# Mutating a nanobody against a YfcL family protein

The target was a YfcL family protein from Gammaproteobacteria.

Target sequence: MTAKILTDLYQYFDSILEQDDADILFASSYIRGFIAVEAVAFGDDEQVLSVELYQQVSDKMSAAKAELTPQDITIVVNFWQQLKDYFKC

Starting nanobody, numbered sequentially rather than by an antibody scheme: QVQLQESGGGLVQPGGSLRLSCAASGFTFSDYYMYWVRQAPEKGLEWVSTISPKGIYTYYKESVKGRFTVSRDNAKNTLYLQMNSLKPEDAAQYYCATFVYSGGRTRSAYRGQGTQVTVSS

Predicted structure:
């Protein structure tokens, strides 16, 4: 089981910017904004990705969902769920 | 047809400021998230900033937080990036980007041609 740090996640998101899957591009771009805000409370970019960070990001995205269409909410939630394994202890 | 056109780049000394603009047309600008990304020579694309459709939520890459300010004017269909305290590592081609539904359920990514920011002594 490999611990992931925040830098690893950001590098993954940057690699997505060059792909041609517009839904994943949107979801990753949307989610990283929330991560950048919430992660400050947990440390710097070398922090180990924690379940607590995952939960705080999830809560903030849920509070902001009114600005997304139902389809966009589904796309974002599905992608975010796939990233949950990055946040293991 | 979706069009994005960046402007406002140029040559500036370290510590200087630039304001980038992105003129948008061909979609309902006020309904969409807008993004700034950049690409330095021999590097991949790098996310810089995001702004929500109404401009209420703004997000920044950690290395630019406190120095860059993203904004939008929905009446003018224009996205802005105010860049202060510029550093050599900020030198890049800057692009605005968005993801628009075209033809029903298909989302497409759009990016302008970019504007060059050069930071040198």

All structures and mutational effects described here were predicted by computer, not measured.

## Round 1. Position 30

The first mutation put glycine in place of Ser30, a residue in the nanobody's CDR1 loop with no consistent target contact. Predicted affinity was essentially unchanged, and the starting nanobody remained the parent sequence. Glycine made no lasting contact either. The nanobody's Tyr101 stopped resting against target Gln71, apparently at little cost.

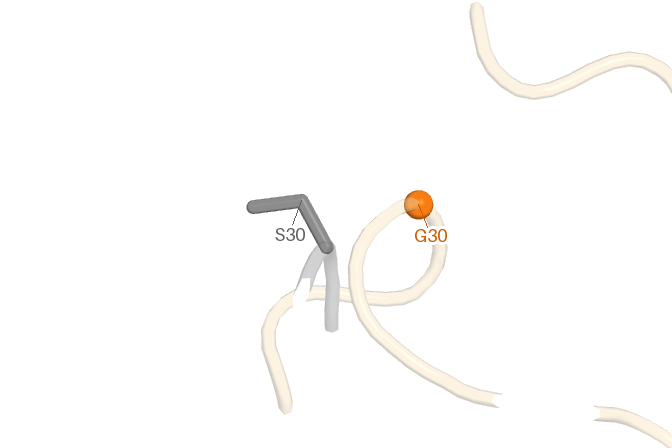
Glycine (orange) in place of Ser30 (gray), with no target residue (blue in other close-ups) near enough to be drawn. These views use one predicted model apiece and draw its polar contacts as dashes; some don't hold up in repeat predictions, and the text doesn't count them.

## Round 2. Position 107

Phenylalanine was tried in place of Arg107 in CDR3. The arginine lay against target Ala22 and Phe26 and formed salt bridges with Asp23 and Asp72. Predicted affinity fell sharply, and the mutation was dropped. The variant could not be placed reliably on the target, probably because an uncharged ring left the two aspartates without a positive partner.

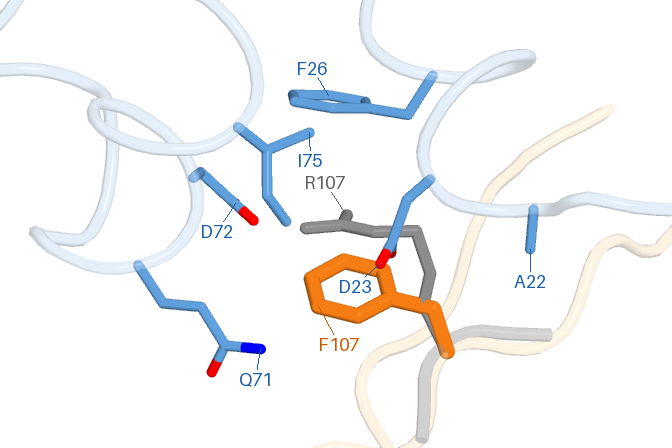
Phenylalanine in place of Arg107, overlaid on the earlier pose near target Asp23, Phe26 and Asp72.

## Round 3. Positions 33, 105 and 107

This variant combined tryptophan in place of Tyr33 in CDR1 with phenylalanine in place of Arg105 and proline in place of Arg107 in CDR3. Tyr33 touched target Tyr30 and Leu68, Arg105 grazed target Gln71, and Arg107 held its salt bridges.

The calculation strongly disfavored the set, which was discarded. No dependable complex emerged. Losing the charge at 107 was a plausible cause, but the mutations could not be judged separately.

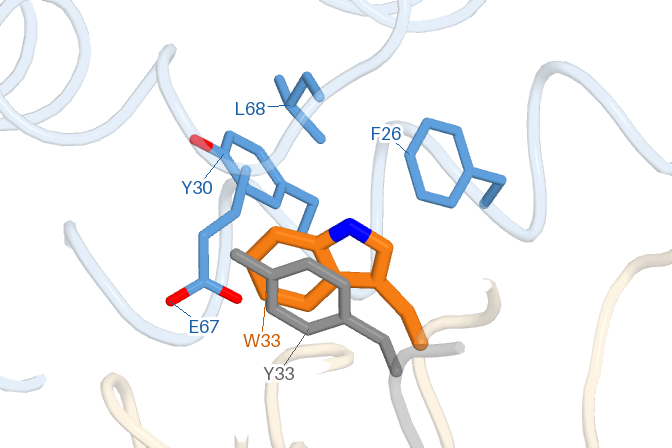
Tryptophan in place of Tyr33, beside target Phe26, Tyr30, Glu67 and Leu68.

## Round 4. Position 35

Lysine was introduced in place of Tyr35, a CDR1 residue resting on target Ser29. A large fall in predicted affinity followed, so tyrosine stayed. The binding arrangement became uncertain. With target Leu17, Leu25 and Phe26 nearby, lysine may have had to bury its charge in largely nonpolar surroundings.

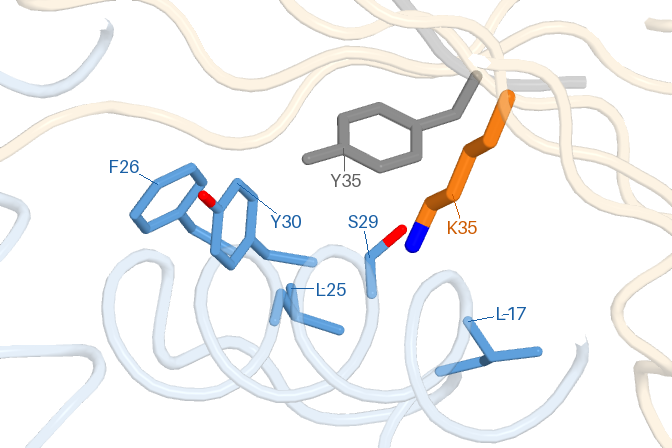
Lysine in place of Tyr35, near target Leu17, Leu25, Phe26 and Ser29.

## Round 5. Position 105

Next came tyrosine in place of Arg105, which only brushed target Gln71. The calculation showed no clear preference, and the parent sequence was retained. Tyrosine lay against Gln71 and made a backbone hydrogen bond to it. Such contacts may do little more than replace interactions with water.

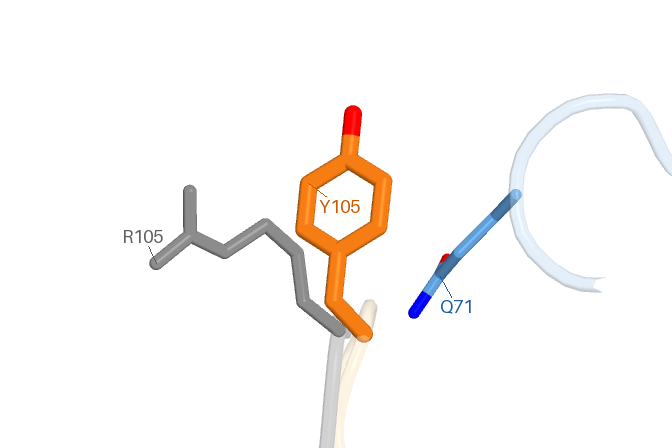
Tyrosine in place of Arg105, next to target Gln71.

## Round 6. Positions 54 and 100

Serine in place of Lys54 in CDR2 was paired with proline in place of Val100 in CDR3. Neither original residue engaged the target consistently. Predicted affinity rose greatly, and both mutations entered the parent sequence.

Ser54 formed backbone and side-chain hydrogen bonds with target Glu67, a role suited to a short hydroxyl side chain beside a carboxylate. Pro100 made no persistent contact, although it may have stiffened CDR3 in a useful shape. Either mutation, or both, could have produced the gain.

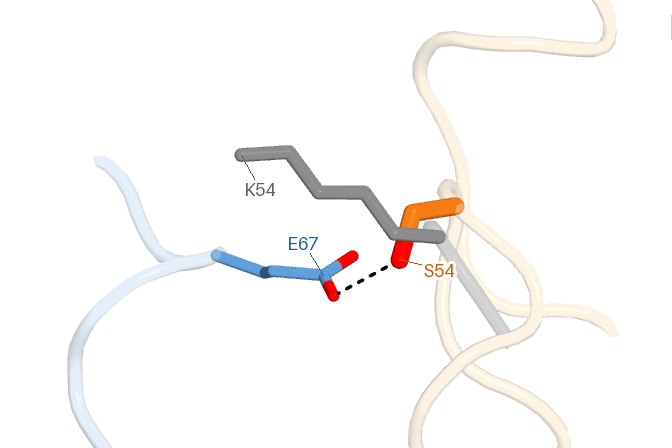
Serine in place of Lys54, next to target Glu67.

## Round 7. Positions 50, 107 and 109

The mutations were asparagine in place of Thr50 in CDR2 and, in CDR3, lysine in place of Arg107 and tyrosine in place of Ala109. Thr50 just reached target Ser29, Arg107 paired with target Asp23 and Asp72, and Ala109 skimmed target Ala22 and Leu25. The combination was favored by the calculation and became the parent sequence.

Asn50 hydrogen-bonded to the backbone of Ser29, and Tyr109 rested on Leu25. Lys107 gave up Asp23 but kept the bridge to Asp72, while touching target Ala22, Phe26 and Ile75. Elsewhere in the nanobody, Phe99 gained contact with Ser29 and Tyr33 lost contact with target Glu67. The set may have improved the fit while preserving a positive charge, though individual shares were unresolved.

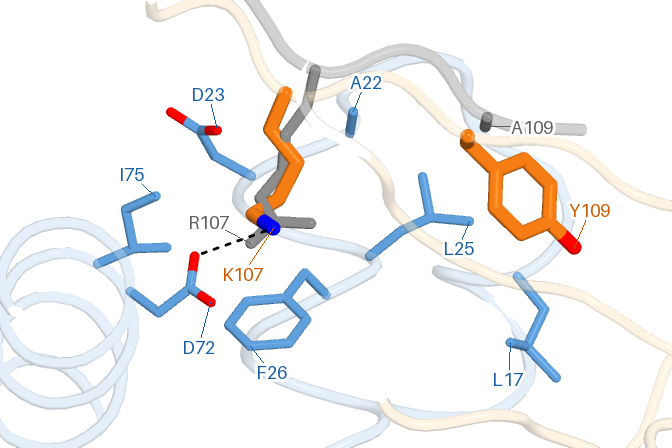
Lysine in place of Arg107 and tyrosine in place of Ala109, near target Ala22, Leu25, Phe26 and Asp72.

## Round 8. Positions 54, 101 and 109

This round placed tyrosine in place of Ser54, lysine in place of Tyr101 and valine in place of Tyr109. Ser54 bonded to target Glu67, and Tyr109 covered target Leu25. Tyr101, in CDR3, lay across target Gln71 and Asp72 and hydrogen-bonded to the latter.

Predicted affinity fell steeply, and none of the mutations was kept. The variant had no trustworthy placement, perhaps because several separate anchors were disturbed at once.

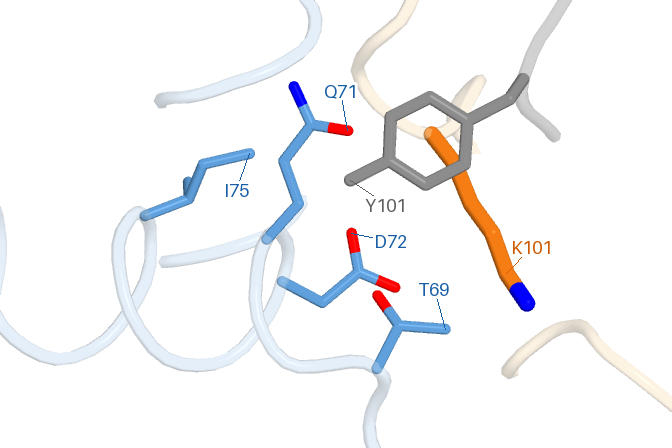
Lysine in place of Tyr101, beside target Thr69, Gln71, Asp72 and Ile75.

## Round 9. Positions 59 and 107

Arginine was put in place of both Tyr59 and Lys107. Tyr59, in CDR2, sat on target Gly33, Phe34 and Val37, while Lys107 bridged to target Asp72 and reached Ile75. The pair was disfavored by the calculation and set aside.

Arg59 touched the same residues as tyrosine had, and Arg107 regained the bridge to target Asp23 but lost Ile75. The hydrogen bond to the backbone of target Ser29 passed from the nanobody's Asn50 to its Trp47. A charge at 59 may suit that nonpolar patch poorly, but either mutation could have been responsible.

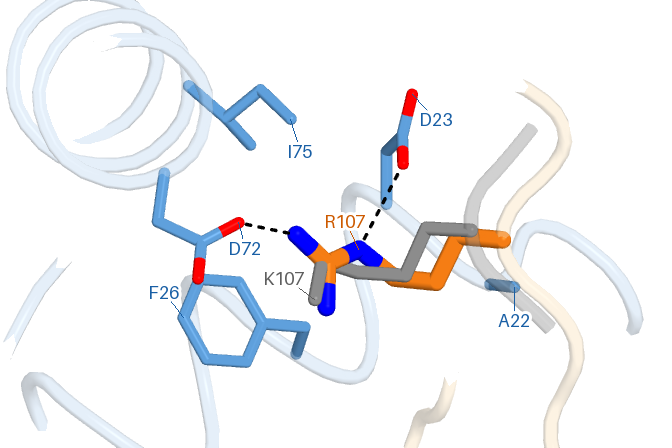
Arginine in place of Lys107, near target Asp23, Asp72 and Ile75.

## Round 10. Position 99

Methionine was tested in place of Phe99, whose ring extended from CDR3 onto target Leu25, Phe26 and Ser29. The calculation heavily disfavored it, and phenylalanine was retained. Methionine still met Leu25 and Phe26, exchanging Ser29 for target Ala22. A flexible chain probably filled this hydrophobic site less well than a broad, rigid ring.

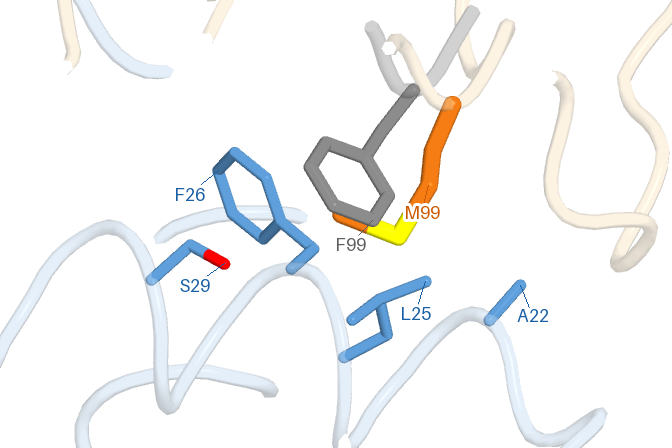
Methionine in place of Phe99, among target Ala22, Leu25, Phe26 and Ser29.

## Round 11. Positions 50, 54 and 107

Serine in place of Asn50, arginine in place of Ser54 and phenylalanine in place of Lys107 were introduced together. The outgoing residues made polar contacts with target Ser29, Glu67 and Asp72, respectively.

Predicted affinity fell far below that of the parent sequence, which was kept. No convincing complex was found. Phenylalanine at 107 had been damaging alone in round 2 and was a likely contributor here.

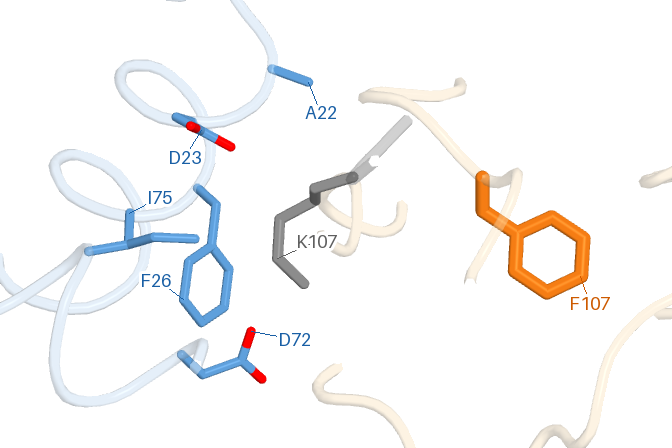
Phenylalanine in place of Lys107, overlaid on the earlier pose near target Asp23, Phe26 and Asp72.

## Round 12. Position 107

Arginine in place of Lys107 was now examined alone. The lysine touched target Ala22, Phe26 and Ile75 and paired with Asp72. Predicted affinity fell, and lysine stayed. Arginine added a salt bridge to target Asp23 and lost Ile75. The extra ion pair thus brought no net benefit, suggesting that side-chain shape mattered as well as charge.

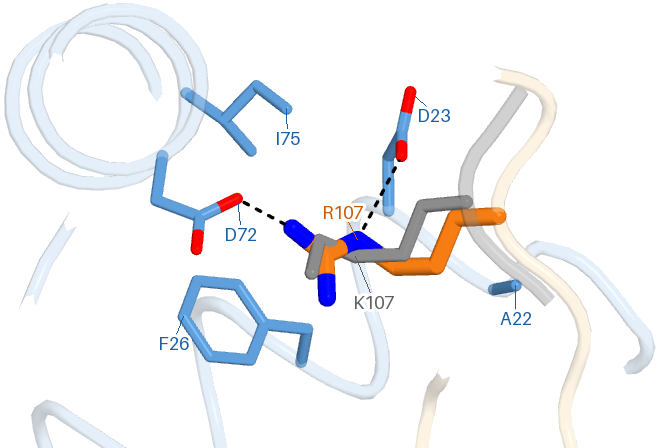
Arginine in place of Lys107, with target Ala22, Asp23, Phe26, Asp72 and Ile75.

## Round 13. Position 57

Phenylalanine in place of Tyr57 removed the hydroxyl from a CDR2 ring that leaned on target Glu67. This mutation was strongly disfavored by the calculation and was not carried forward. The nanobody no longer had a well-defined position on the target. The hydroxyl may have suited the polar surroundings, but it had shown no hydrogen bond to the target, so the contacts did not explain so large an effect.

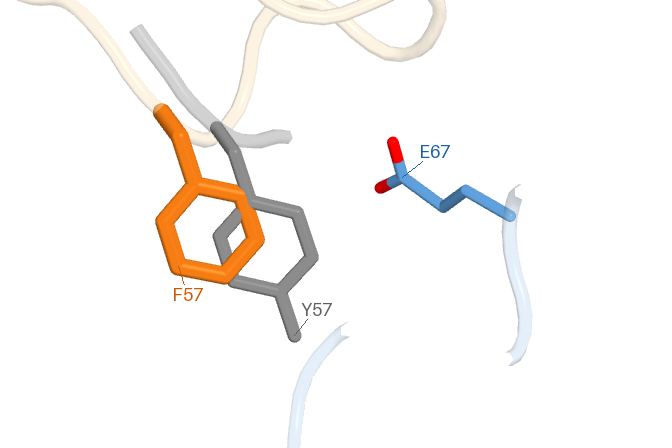
Phenylalanine in place of Tyr57, next to target Glu67.

## Round 14. Position 35

Leucine was introduced in place of Tyr35, the CDR1 residue resting on target Ser29. Predicted affinity rose, and leucine joined the parent sequence.

Leu35 kept the Ser29 contact. Elsewhere in the nanobody, Tyr33 gained target Phe26, while Phe99 left Ser29 and Lys107 left target Ile75. A smaller nonpolar side chain may have let its neighbors settle more comfortably, without the charge that lysine had brought in round 4.

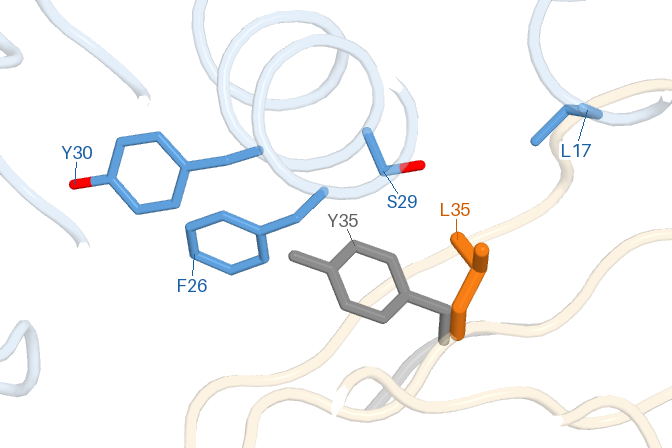
Leucine in place of Tyr35, near target Leu17, Phe26, Ser29 and Tyr30.

## Round 15. Position 107

With Leu35 present, arginine was again put in place of Lys107, which touched target Ala22 and Phe26 and bridged to Asp72. The calculation disfavored the exchange, leaving the parent sequence intact.

Arginine made the same contacts as lysine, so losing target Ile75 could not be the general explanation for its poorer showing. The nanobody's Tyr33 lost target Phe26 and Leu68, its Arg105 settled against target Gln71, and its Glu46 was no longer close to target Asp14. The bulkier arginine tip may have shifted the wider interface.

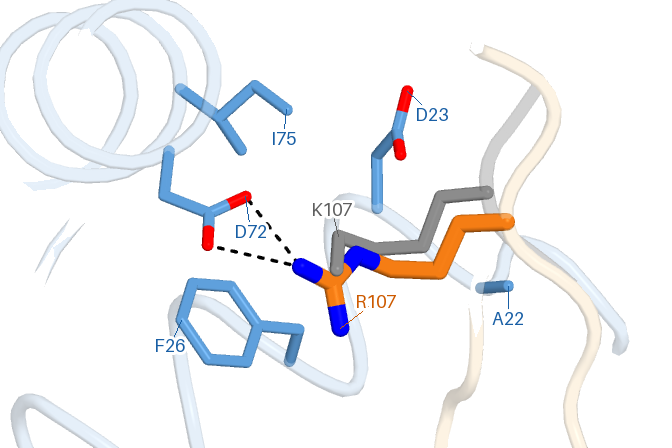
Arginine in place of Lys107, beside target Ala22, Phe26 and Asp72.

## Round 16. Positions 99 and 101

Isoleucine in place of Phe99 accompanied phenylalanine in place of Tyr101. Phe99 covered target Leu25 and Phe26, while Tyr101 lay on target Gln71 and Asp72 and hydrogen-bonded to the aspartate. Predicted affinity fell sharply, and both mutations were rejected.

Ile99 kept both hydrophobic partners, but Phe101 had no stable contact. The nanobody also lost contacts from Tyr33 to target Leu68 and from Pro53 to target Glu67, along with the backbone bond between Ser54 and Glu67. Removing the hydroxyl at 101 plausibly released an anchor, although losing the ring at 99 may also have mattered.

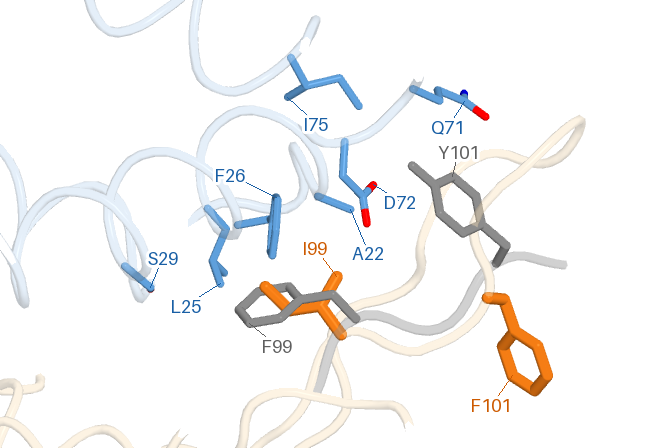
Isoleucine in place of Phe99 and phenylalanine in place of Tyr101, near target Leu25, Phe26, Gln71 and Asp72.

## The resulting design

The best design came from round 14, with a predicted affinity far above that of the start and a confidently modelled interface. Its new residues were Leu35, Asn50, Ser54, Pro100, Lys107 and Tyr109.

Final sequence: QVQLQESGGGLVQPGGSLRLSCAASGFTFSDYYMLWVRQAPEKGLEWVSNISPSGIYTYYKESVKGRFTVSRDNAKNTLYLQMNSLKPEDAAQYYCATFPYSGGRTKSYYRGQGTQVTVSS

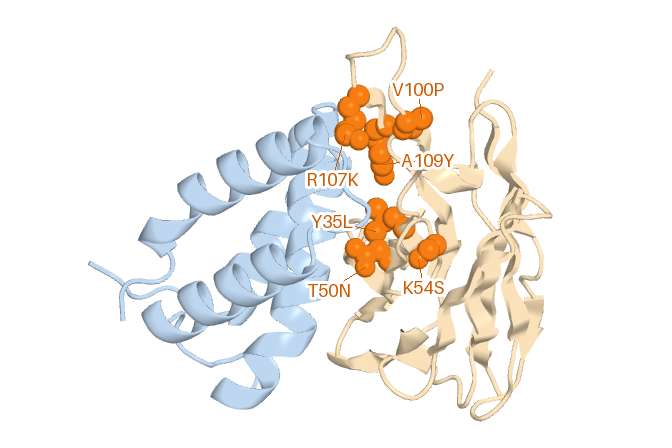
The whole final complex, with the target pale blue, the nanobody pale orange and the mutated side chains as orange spheres.

## What the predictions favored

Along the target helix bearing Leu25, Phe26 and Ser29, the predictions favored nonpolar nanobody side chains of particular shapes: phenylalanine at 99 and leucine at 35. The nanobody's Tyr33, Tyr59 and Tyr109 extended this surface, as did its unmutated framework residues Val37, Leu45 and Trp47.

The target's acidic residues were best met by polar partners. Asp72 took a salt bridge from the nanobody's Lys107 and a hydrogen bond from its Tyr101. Glu67 was held by Ser52, Pro53, Ser54 and Tyr57 of CDR2. The nanobody's Asn50, Ser54, Pro100 and Tyr109 were favored only within combinations, so their separate value remained uncertain.

The calculation argued against phenylalanine or even arginine at 107, lysine at 35, methionine at 99 and removal of the hydroxyl at 57. The single mutations at 30 and 105 made little difference, and an added hydrogen bond or salt bridge did not by itself ensure higher predicted affinity.